The target is a DUF6894 domain-containing protein from Alphaproteobacteria, and the sequence shown may be just one domain of it. The binding site spans a helical stretch and nearby strand and loop residues, mixing hydrophobic side chains with charged ones.

Target sequence: MPRFFFDIDDGLRFTFDDDGQALPDRAAARNMAISVLPPLARDVLPDGDRHAVSVVIRNEEGEAIFRAVLELVAEWLD

Starting antibody Fv: VH: QVQLVQSGAEVKKPGASVKVSCKAFGYTLDKSIVHWVRQAPGQGLEWVGWILFVIGVKNYAQKFQGRVTMTRDTSISTAYMELSRLRSDDTAVYYCARADLDDYFRIIWGQGTMVTVSS VL: DIQMTQSPSSVSASVGDRVTIACRASESISYRLNWYQQRPGKAPQLLIYAVSNLESGVPSRFSGSGSGTDFTLTINSLQPEDFATYYCQQGGFSRLTFGGGTKLEIK

Co-folded model of the target and the binder:
């Protein structure tokens, strides 16, 4: 099984994945990356009107092959 | 019923390393973040770091950067914490604590592992 | 990082007393505040999650309240088994941050 590496940026800390995870294909890696974004966002987003959490998947060659971002932008309209 | 069982007590000399295990029974750690927290004798609780079990991503408290390594083996639902270059002030009970990705308020704690560092 | 300040650090009380323990966050933590009880030689046990929700099996004499930065654990009609150390805690997927603890001793 190919190995995928998940780098996470929650706006407070960047986490580089040097271990990786063996997964069947890039669709499985994509689904896994997306699954961790909502819990991470829930933990950090109350800290203001603009915040983003992101995950980047790298392949075995170190190339970024996928990015997902959850972003909150909030503003008063009056 | 979910239960976290940790490895047994350790006695180490300064400069050595210790590796503590935390195995889940009655539940997989697939949707879990595993925290490690320590408590020196007579002191409060101190966060060491976490590992996101499903993908192995980690985050360490700055105090432990460079000395701690957190790993996991998904095939046996086990998380590990290794602390190197031990000092006498690392003497503490080390707890693993599991939070569910879907309900992270409800944290389940292991029984603790006493690590004693003495000459 | 968020600092959790817990007070008092210790309290002496008698069975039947009402005890109040305070926890203050250095910045707003919304509803992300838990309370734990720790008996000597045991792991911490969850009492209250998300400010005011009692964990299963926790007696109704325990209650939690607060919002934003100021939170309170109240024990009504103290029982002999309640003499322990209590911690507040914030966080979930980010780091866990704990108050310094409150040791509840029998008078």
């Amino acid at each position: 099984m190919p190995r995928f590496f998940f780098d996470i940026d929650d706006g407070l800390r960047f986490t580089f994945d040097d271990d990786g995870q063996a997964l069947p294909d890039r669709a499985a890696a994509r689904n896994m990356a997306i699954s961790v974004l909502p819990p991470l966002a829930r933990d950090v987003l109350p800290d203001g009107d603009r915040h983003a959490v992101s995950v980047v998947i790298r392949n075995e060659e170190g190339e970024a092959i996928f990015r997902a971002v959850l972003e909150l932008v909030a503003e008063w309209l009056d | 019923q979910v239960q976290l069982v940790q490895s047994g007590a350790e006695v180490k000399k300064p400069g050595a390393s210790v590796k503590v295990s935390c195995k889940a029974f009655g539940y997989t750690l697939d949707k879990s973040i595993v925290h490690w927290v320590r408590q020196a004798p007579g002191q409060g609780l101190e966060w060491v770091g976490w590992i996101l079990f499903v993908i192995g991503v980690k985050n360490y408290a700055q105090k432990f950067q460079g000395r701690v390594t957190m790993t996991r083996d998904t095939s046996i639902s086990t998380a590990y914490m290794e602390l190197s270059r031990l000092r006498s002030d690392d003497t503490a009970v080390y707890y693993c604590a599991r939070a569910d990705l879907d309900d992270y308020f409800r944290i389940i704690w292991g029984q603790g592992t006493m690590v004693t560092v003495s000459s | 990082d968020i600092q959790m300040t817990q007070s008092p650090s210790s309290v002496s009380a008698s069975v039947g007393d009402r005890v109040t323990i305070a926890c203050r966050a250095s910045e707003s933590i919304s509803y992300r505040l838990n309370w734990y009880q720790q008996r000597p030689g045991k792991a911490p046990q969850l009492l209250i999650y998300a400010v005011s929700n009692l964990e299963s099996g926790v007696p109704s004499r325990f209650s939690g309240s607060g919002s934003g930065t100021d939170f309170t654990l109240t024990i009504n009609s103290l029982q002999p088994e309640d003499f322990a150390t209590y911690y507040c805690q914030q966080g979930g997927f980010s780091r866990l941050t704990f108050g310094g603890g409150t040791k509840l001793e029998i008078k």

All structures and binding outcomes here are computational estimates, and none has been measured. Binder residues are marked HC (heavy chain) or LC (light chain), unmarked residues belong to the target, and numbering is sequential along each chain. Each step edits the template, meaning the best design so far.

What happens with HC Val57 to Lys, HC Leu101 to Ser and LC Phe93 to Lys? HC Val57 in CDR-H2 rests against Phe6, Ile8, Thr15 and Asp17, HC Leu101 in CDR-H3 against Pro39, and LC Phe93 in CDR-L3 against Pro39 and Asp43.

The step is predicted to be deleterious, and the template stays. No reliable binding geometry emerges, but trading hydrophobic contact residues for polar ones probably costs packing.

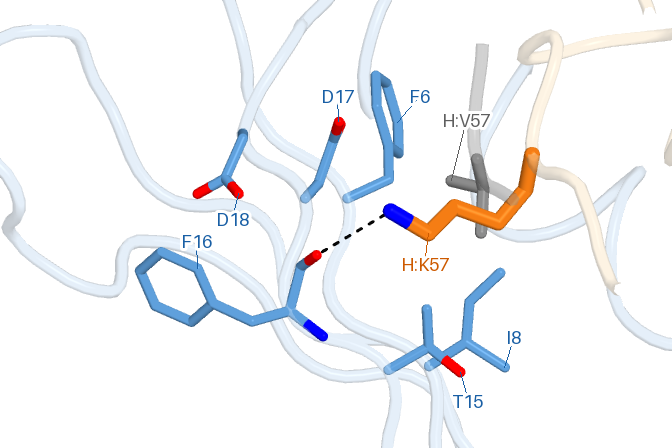
HC Val57 to Lys near target Phe6, Ile8, Thr15 and Asp17, with the old side chain gray, the new one orange and target residues blue. In every panel, a dashed line is a polar contact in that particular model; only those that persist from model to model count as bonds in the text.

How does LC Arg32 to Lys fare? This CDR-L1 arginine only grazes Asp43.

The edit is predicted to be neutral and is not kept. Preserving the charge at a marginal contact may change little, though the lysine cannot be placed with confidence.

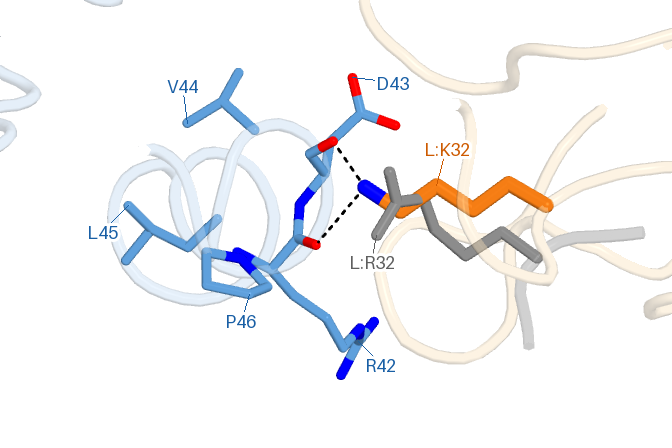
LC Arg32 to Lys near target Arg42, Asp43 and Val44.

What follows from HC Lys31 to Leu? The lysine, in CDR-H1, has no consistent contact with the target.

The edit is predicted to be tolerated, and the template is unchanged. The binder shifts: HC Leu31 meets Pro39, HC Leu101 leaves it, and LC Phe93 reaches Ile8. These gains and losses may cancel.

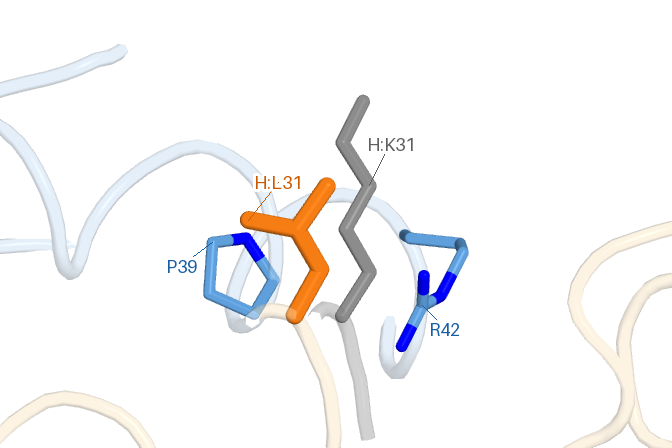
HC Lys31 to Leu near target Pro39 and Arg42, with the old binder superimposed on the new pose.

What do HC Ile55 to Met and LC Phe93 to Trp do together? The CDR-H2 isoleucine touches Phe6 and Met32, while the phenylalanine lies against Pro39 and Asp43, with a backbone hydrogen bond to the latter.

Predicted affinity increases, and both edits enter the template. HC Met55 extends its contacts to Ala33 and Val36, and LC Trp93 sits against Ile8, Leu40 and Asp43. LC Arg32 gains a salt bridge to Asp43, while LC Ser94 loses its backbone hydrogen bond there. Fuller coverage of hydrophobic surface is the likely reason, though neither edit can be credited alone.

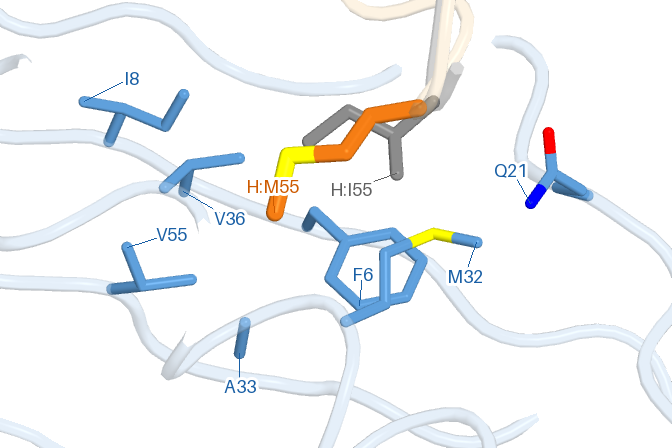
HC Ile55 to Met among target Phe6, Met32, Ala33 and Val36.

What about HC Met55 to Tyr with HC Tyr104 to His? The methionine covers Phe6, Met32, Ala33 and Val36, and the CDR-H3 tyrosine leans on Arg42.

The pair is predicted to be severely damaging and is discarded. The modelled complex is too uncertain to show why, although a rigid ring at HC 55 may fit that hydrophobic patch poorly.

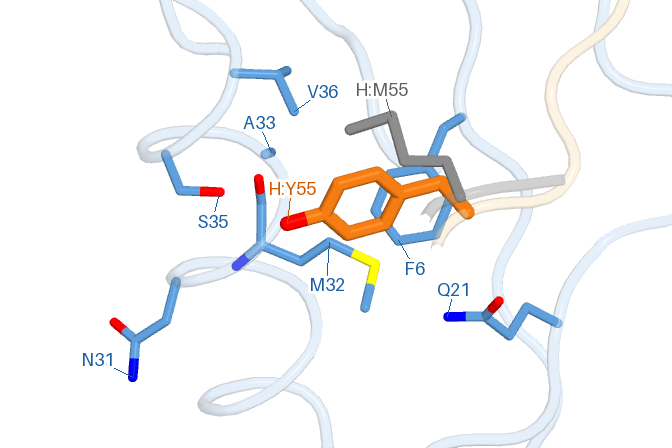
HC Met55 to Tyr near target Phe6, Met32 and Val36, with the variant superimposed on the earlier pose.

What is the effect of HC Lys58 to Glu? This CDR-H2 lysine forms a salt bridge with Asp19.

Predicted affinity decreases sharply, so the lysine stays. There is no dependable pose, but the reversal presumably turns attraction to Asp19 into repulsion.

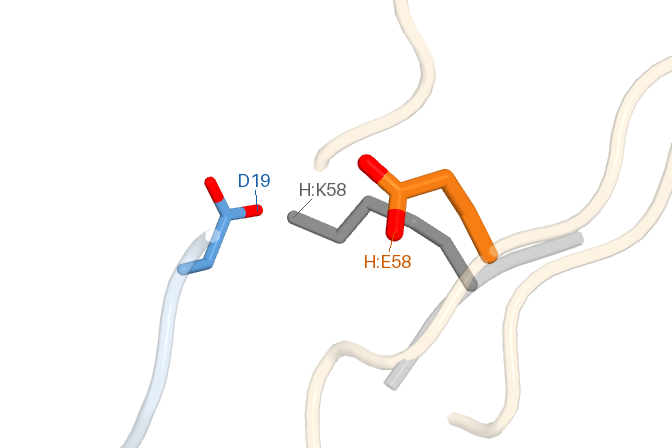
HC Lys58 to Glu beside target Asp19.

How do HC Gly56 to Ala, HC Val57 to Ala and HC Tyr104 to Arg fare? The CDR-H2 glycine brushes Gln21, the valine contacts Phe6, Ile8, Thr15 and Asp17, and the tyrosine touches Arg42.

The variant is expected to be a weaker binder and is dropped. Its placement is unresolved. Reduced packing at HC 57 and a positive charge near Arg42 are both possible causes.

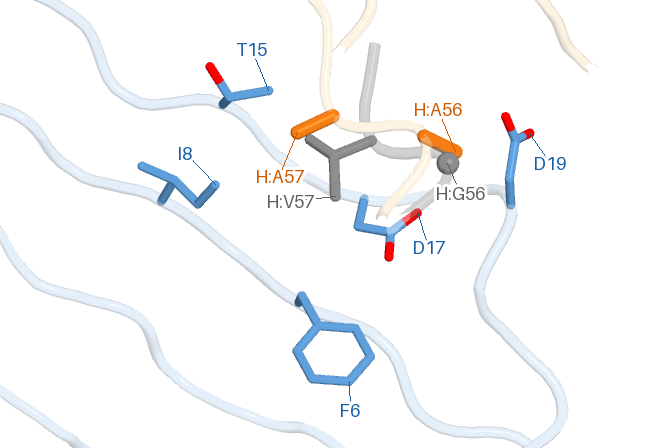
HC Val57 to Ala and HC Gly56 to Ala near target Phe6, Ile8, Thr15 and Asp17.

Does LC Gly92 to Ser change anything? This CDR-L3 glycine makes no lasting target contact.

The edit is predicted to be beneficial and joins the template. The serine only skims Asp43, but LC Ser94 gains a hydrogen bond to Asp10 and a backbone hydrogen bond to Arg13. Meanwhile, HC Val54 leaves Met32 and LC Arg32 loses its salt bridge. The benefit may be indirect, arising from a change in how the loop sits.

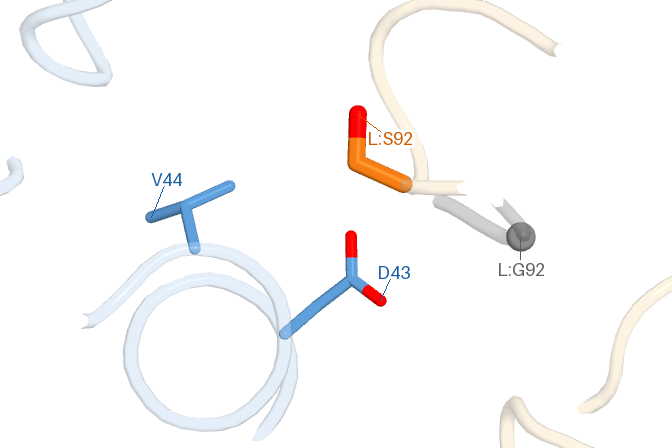
LC Gly92 to Ser near target Asp43 and Val44.

What comes of HC Tyr104 to Leu? In the current template, the tyrosine rests against Asp43.

Predicted affinity increases, and the leucine is carried forward. It also touches Asp43, and HC Val54 regains Met32. The aromatic ring appears dispensable, although the local contacts do not explain the gain.

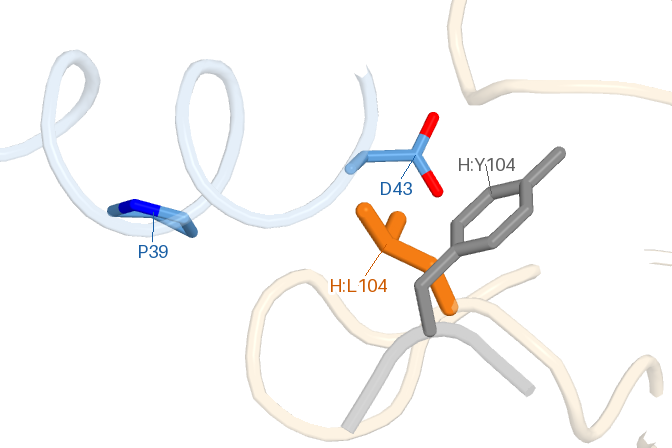
HC Tyr104 to Leu near target Pro39 and Asp43.

What happens with HC Asn59 to Arg, HC Leu101 to Gln and LC Ser92 to Asp? The CDR-H2 asparagine hydrogen-bonds to Arg13 and Thr15. The leucine contacts Pro39 and has a backbone hydrogen bond to Arg42, and the serine lightly touches Asp43 and Val44.

The combination is predicted to be deleterious and is set aside. LC Asp92 forms a salt bridge with Arg13, but HC Arg59 brings positive charge close to that same residue. HC Gln101 keeps the backbone bond and loses Pro39. Repulsion and the lost contacts probably outweigh the gains.

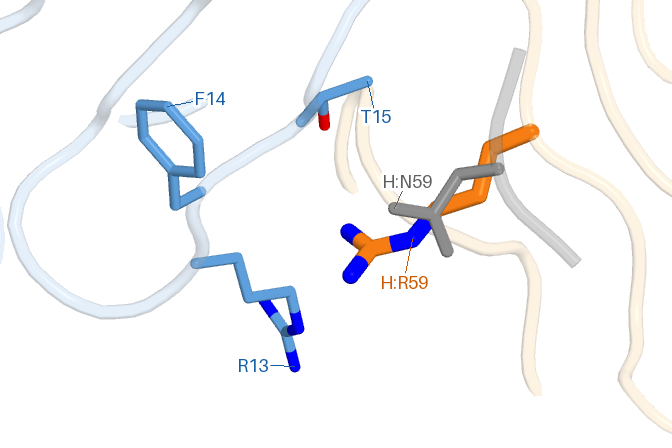
HC Asn59 to Arg beside target Arg13, Phe14 and Thr15.

How does pairing HC Leu101 to Ile with LC Ser30 to Phe turn out? The leucine engages Pro39 and Arg42, whereas the CDR-L1 serine has no regular partner on the target.

Predicted affinity decreases, and neither edit is kept. HC Ile101 touches Val36 and Pro39 but lacks the backbone bond to Arg42. LC Phe30 reaches Pro46 and Asp47, while HC Trp50 loses Thr15. The added packing may not repay what is disturbed.

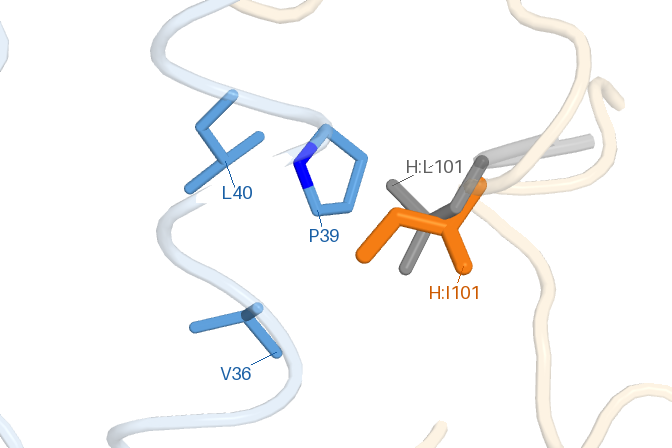
HC Leu101 to Ile near target Val36, Pro39 and Leu40.

What about LC Ser92 to Gly with LC Arg95 to Glu? The serine grazes Asp43 and Val44, and the CDR-L3 arginine sits near the similarly charged Arg13.

The variant is expected to be a weaker binder, so the template holds. LC Glu95 makes a salt bridge with Arg13, but LC Gly92 has no stable contact, LC Trp93 loses a hydrogen bond to Asp10, and HC Val57 leaves Phe6. Undoing the earlier serine edit may be responsible, so the glutamate's own effect is unknown.

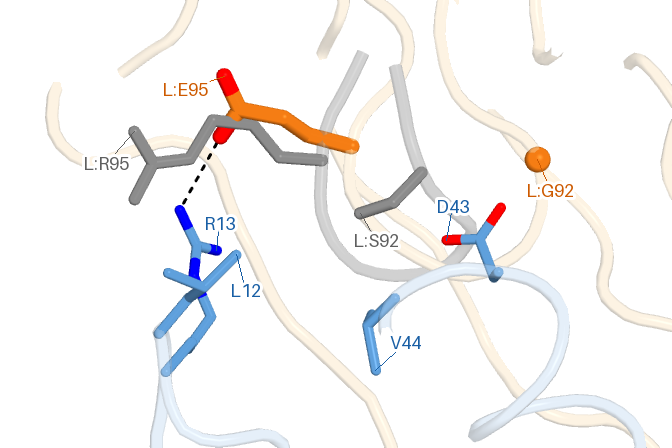
LC Arg95 to Glu and LC Ser92 to Gly near target Arg13, Asp43 and Val44.

What does HC Val54 to Ile do? This CDR-H2 valine touches Met32 and has a backbone hydrogen bond to Gln21.

The edit is predicted to be neutral and is not adopted. Isoleucine retains the backbone bond without the Met32 contact, which suggests that this contact matters little.

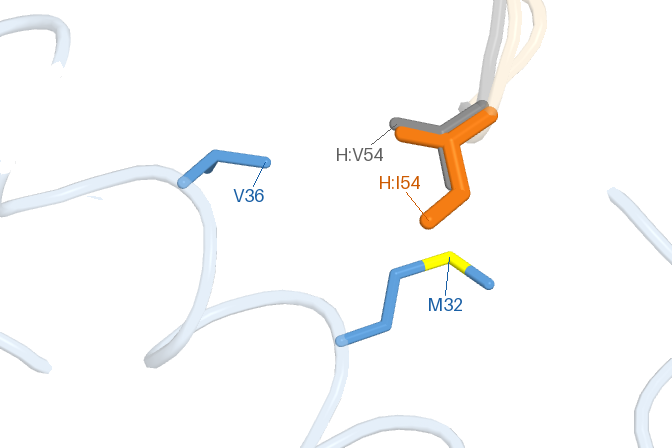
HC Val54 to Ile near target Met32 and Val36.

How does HC Met55 to Leu fare? The methionine still lies against Phe6, Met32, Ala33 and Val36.

The edit is predicted to be advantageous and enters the template. Leucine keeps these partners except Ala33 and adds a backbone hydrogen bond to Gln21. HC Arg72 loses its bond to Gln21, and HC Val54 leaves Met32. Being less flexible than methionine, leucine may cover the patch at a smaller cost in freedom of motion.

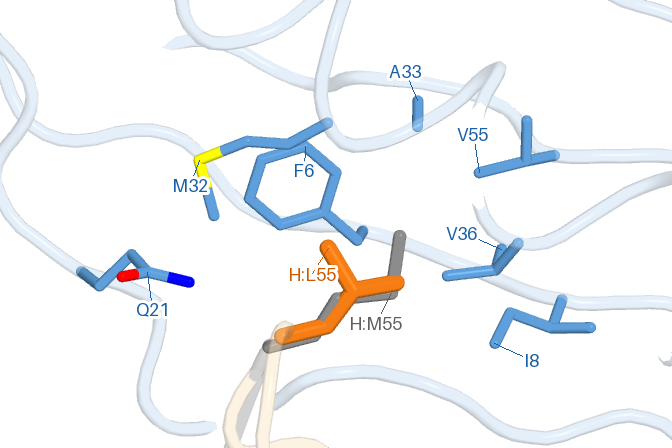
HC Met55 to Leu among target Phe6, Gln21, Met32 and Val36.

What results from HC Lys58 to Glu with LC Tyr31 to Gly? The lysine pairs with Asp19, and the CDR-L1 tyrosine just reaches Arg42.

The step is predicted to be damaging and is discarded. HC Glu58 puts negative charge beside Asp19, and LC Gly31 makes no consistent contact. Repulsion is the likely cause, since the same reversal lowers predicted affinity on its own.

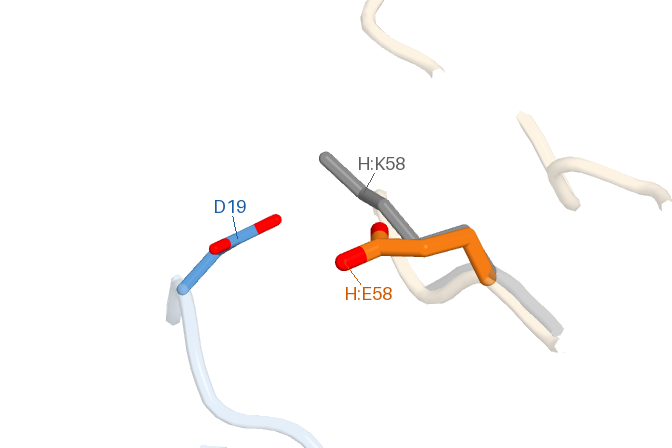
HC Lys58 to Glu next to target Asp19.

What do HC Leu52 to Gln and LC Ser92 to Tyr do? The CDR-H2 leucine has only glancing contact with Ile8 and Val36, as does the serine with Asp43.

The variant is expected to be a much weaker binder and is dropped. HC Gln52 remains in light contact, and LC Tyr92 presses against Asp43. Despite some added CDR-H2 packing, HC Asn59 loses its hydrogen bond to Arg13, HC Asp102 its backbone bond to Arg42, and LC Trp93 its contact with Ile8. The bulky ring may displace its neighbours, or the polar glutamine may suit its hydrophobic surroundings poorly.

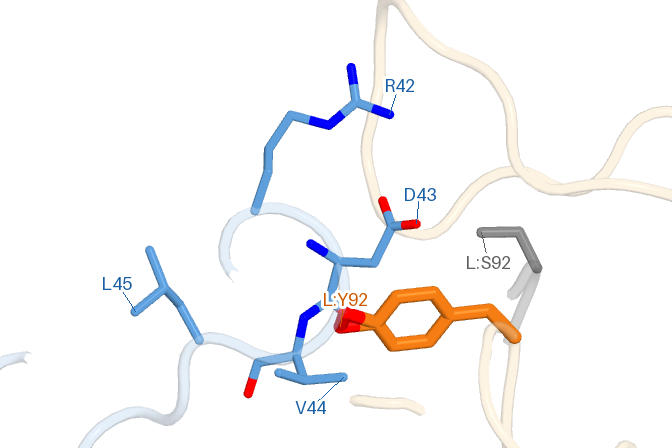
LC Ser92 to Tyr near target Arg42, Asp43 and Val44.

What happens with HC Asp102 to Glu, HC Ile107 to Tyr and LC Arg95 to Leu? In CDR-H3, the aspartate has a backbone hydrogen bond to Arg42 and the isoleucine has no persistent target contact. The arginine lies close to Arg13.

Predicted affinity increases, and all three edits are kept. HC Glu102 adds a salt bridge to its backbone bond with Arg42, HC Tyr107 stays out of the interface, and LC Leu95 brushes Arg13. HC Trp47 now also meets Arg13. A longer acidic side chain and relief of repulsion are plausible reasons, though their shares cannot be separated.

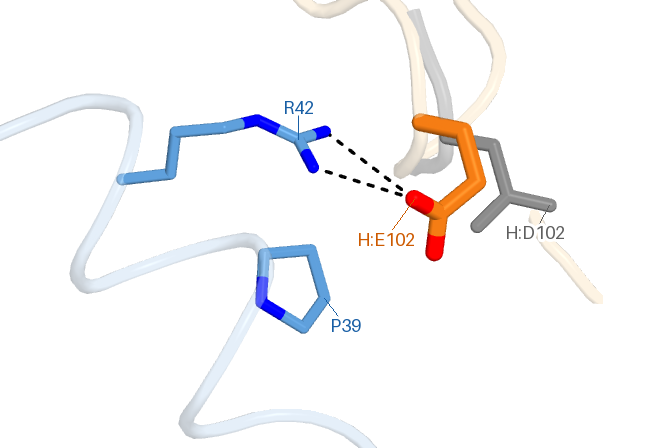
HC Asp102 to Glu near target Pro39 and Arg42.

This last template is the best design overall and is expected to be a much stronger binder than the start. It carries HC Ile55 to Leu, HC Asp102 to Glu, HC Tyr104 to Leu, HC Ile107 to Tyr, LC Gly92 to Ser, LC Phe93 to Trp and LC Arg95 to Leu, and its interface is modelled with confidence.

Final sequence: VH: QVQLVQSGAEVKKPGASVKVSCKAFGYTLDKSIVHWVRQAPGQGLEWVGWILFVLGVKNYAQKFQGRVTMTRDTSISTAYMELSRLRSDDTAVYYCARADLEDLFRYIWGQGTMVTVSS VL: DIQMTQSPSSVSASVGDRVTIACRASESISYRLNWYQQRPGKAPQLLIYAVSNLESGVPSRFSGSGSGTDFTLTINSLQPEDFATYYCQQGSWSLLTFGGGTKLEIK

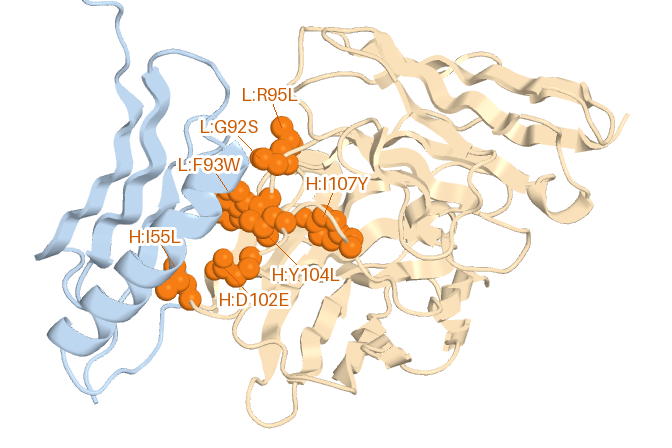
The whole final complex, with the target pale blue, the binder pale orange and side chains that differ from the start as orange spheres.

Against this target, the predictions favor hydrophobic packing flanked by matched charges. The packing comes from leucine at HC 55 against Phe6, Met32 and Val36, valine at HC 57 against Phe6 and Thr15, and tryptophan at LC 93 against Ile8 and Leu40. Leucines at HC 101 and HC 104 cover Pro39 and Asp43. Among the charges, lysine at HC 58 opposite Asp19 has the clearest support, while glutamate at HC 102 opposite Arg42 and an uncharged LC 95 near Arg13 are favored as part of a combined step. Asparagine at HC 59 and serine at LC 94 supply hydrogen bonds, the latter apparently helped by serine at LC 92.

Above all, the predictions argue against an acid at HC 58. With less certainty, because the edits come in groups, they also disfavor tyrosine at HC 55 or LC 92, arginine at HC 59, and polar replacements at HC 52, HC 57 and HC 101. A new salt bridge or extra packing does not ensure higher predicted affinity when existing contacts are lost along the way.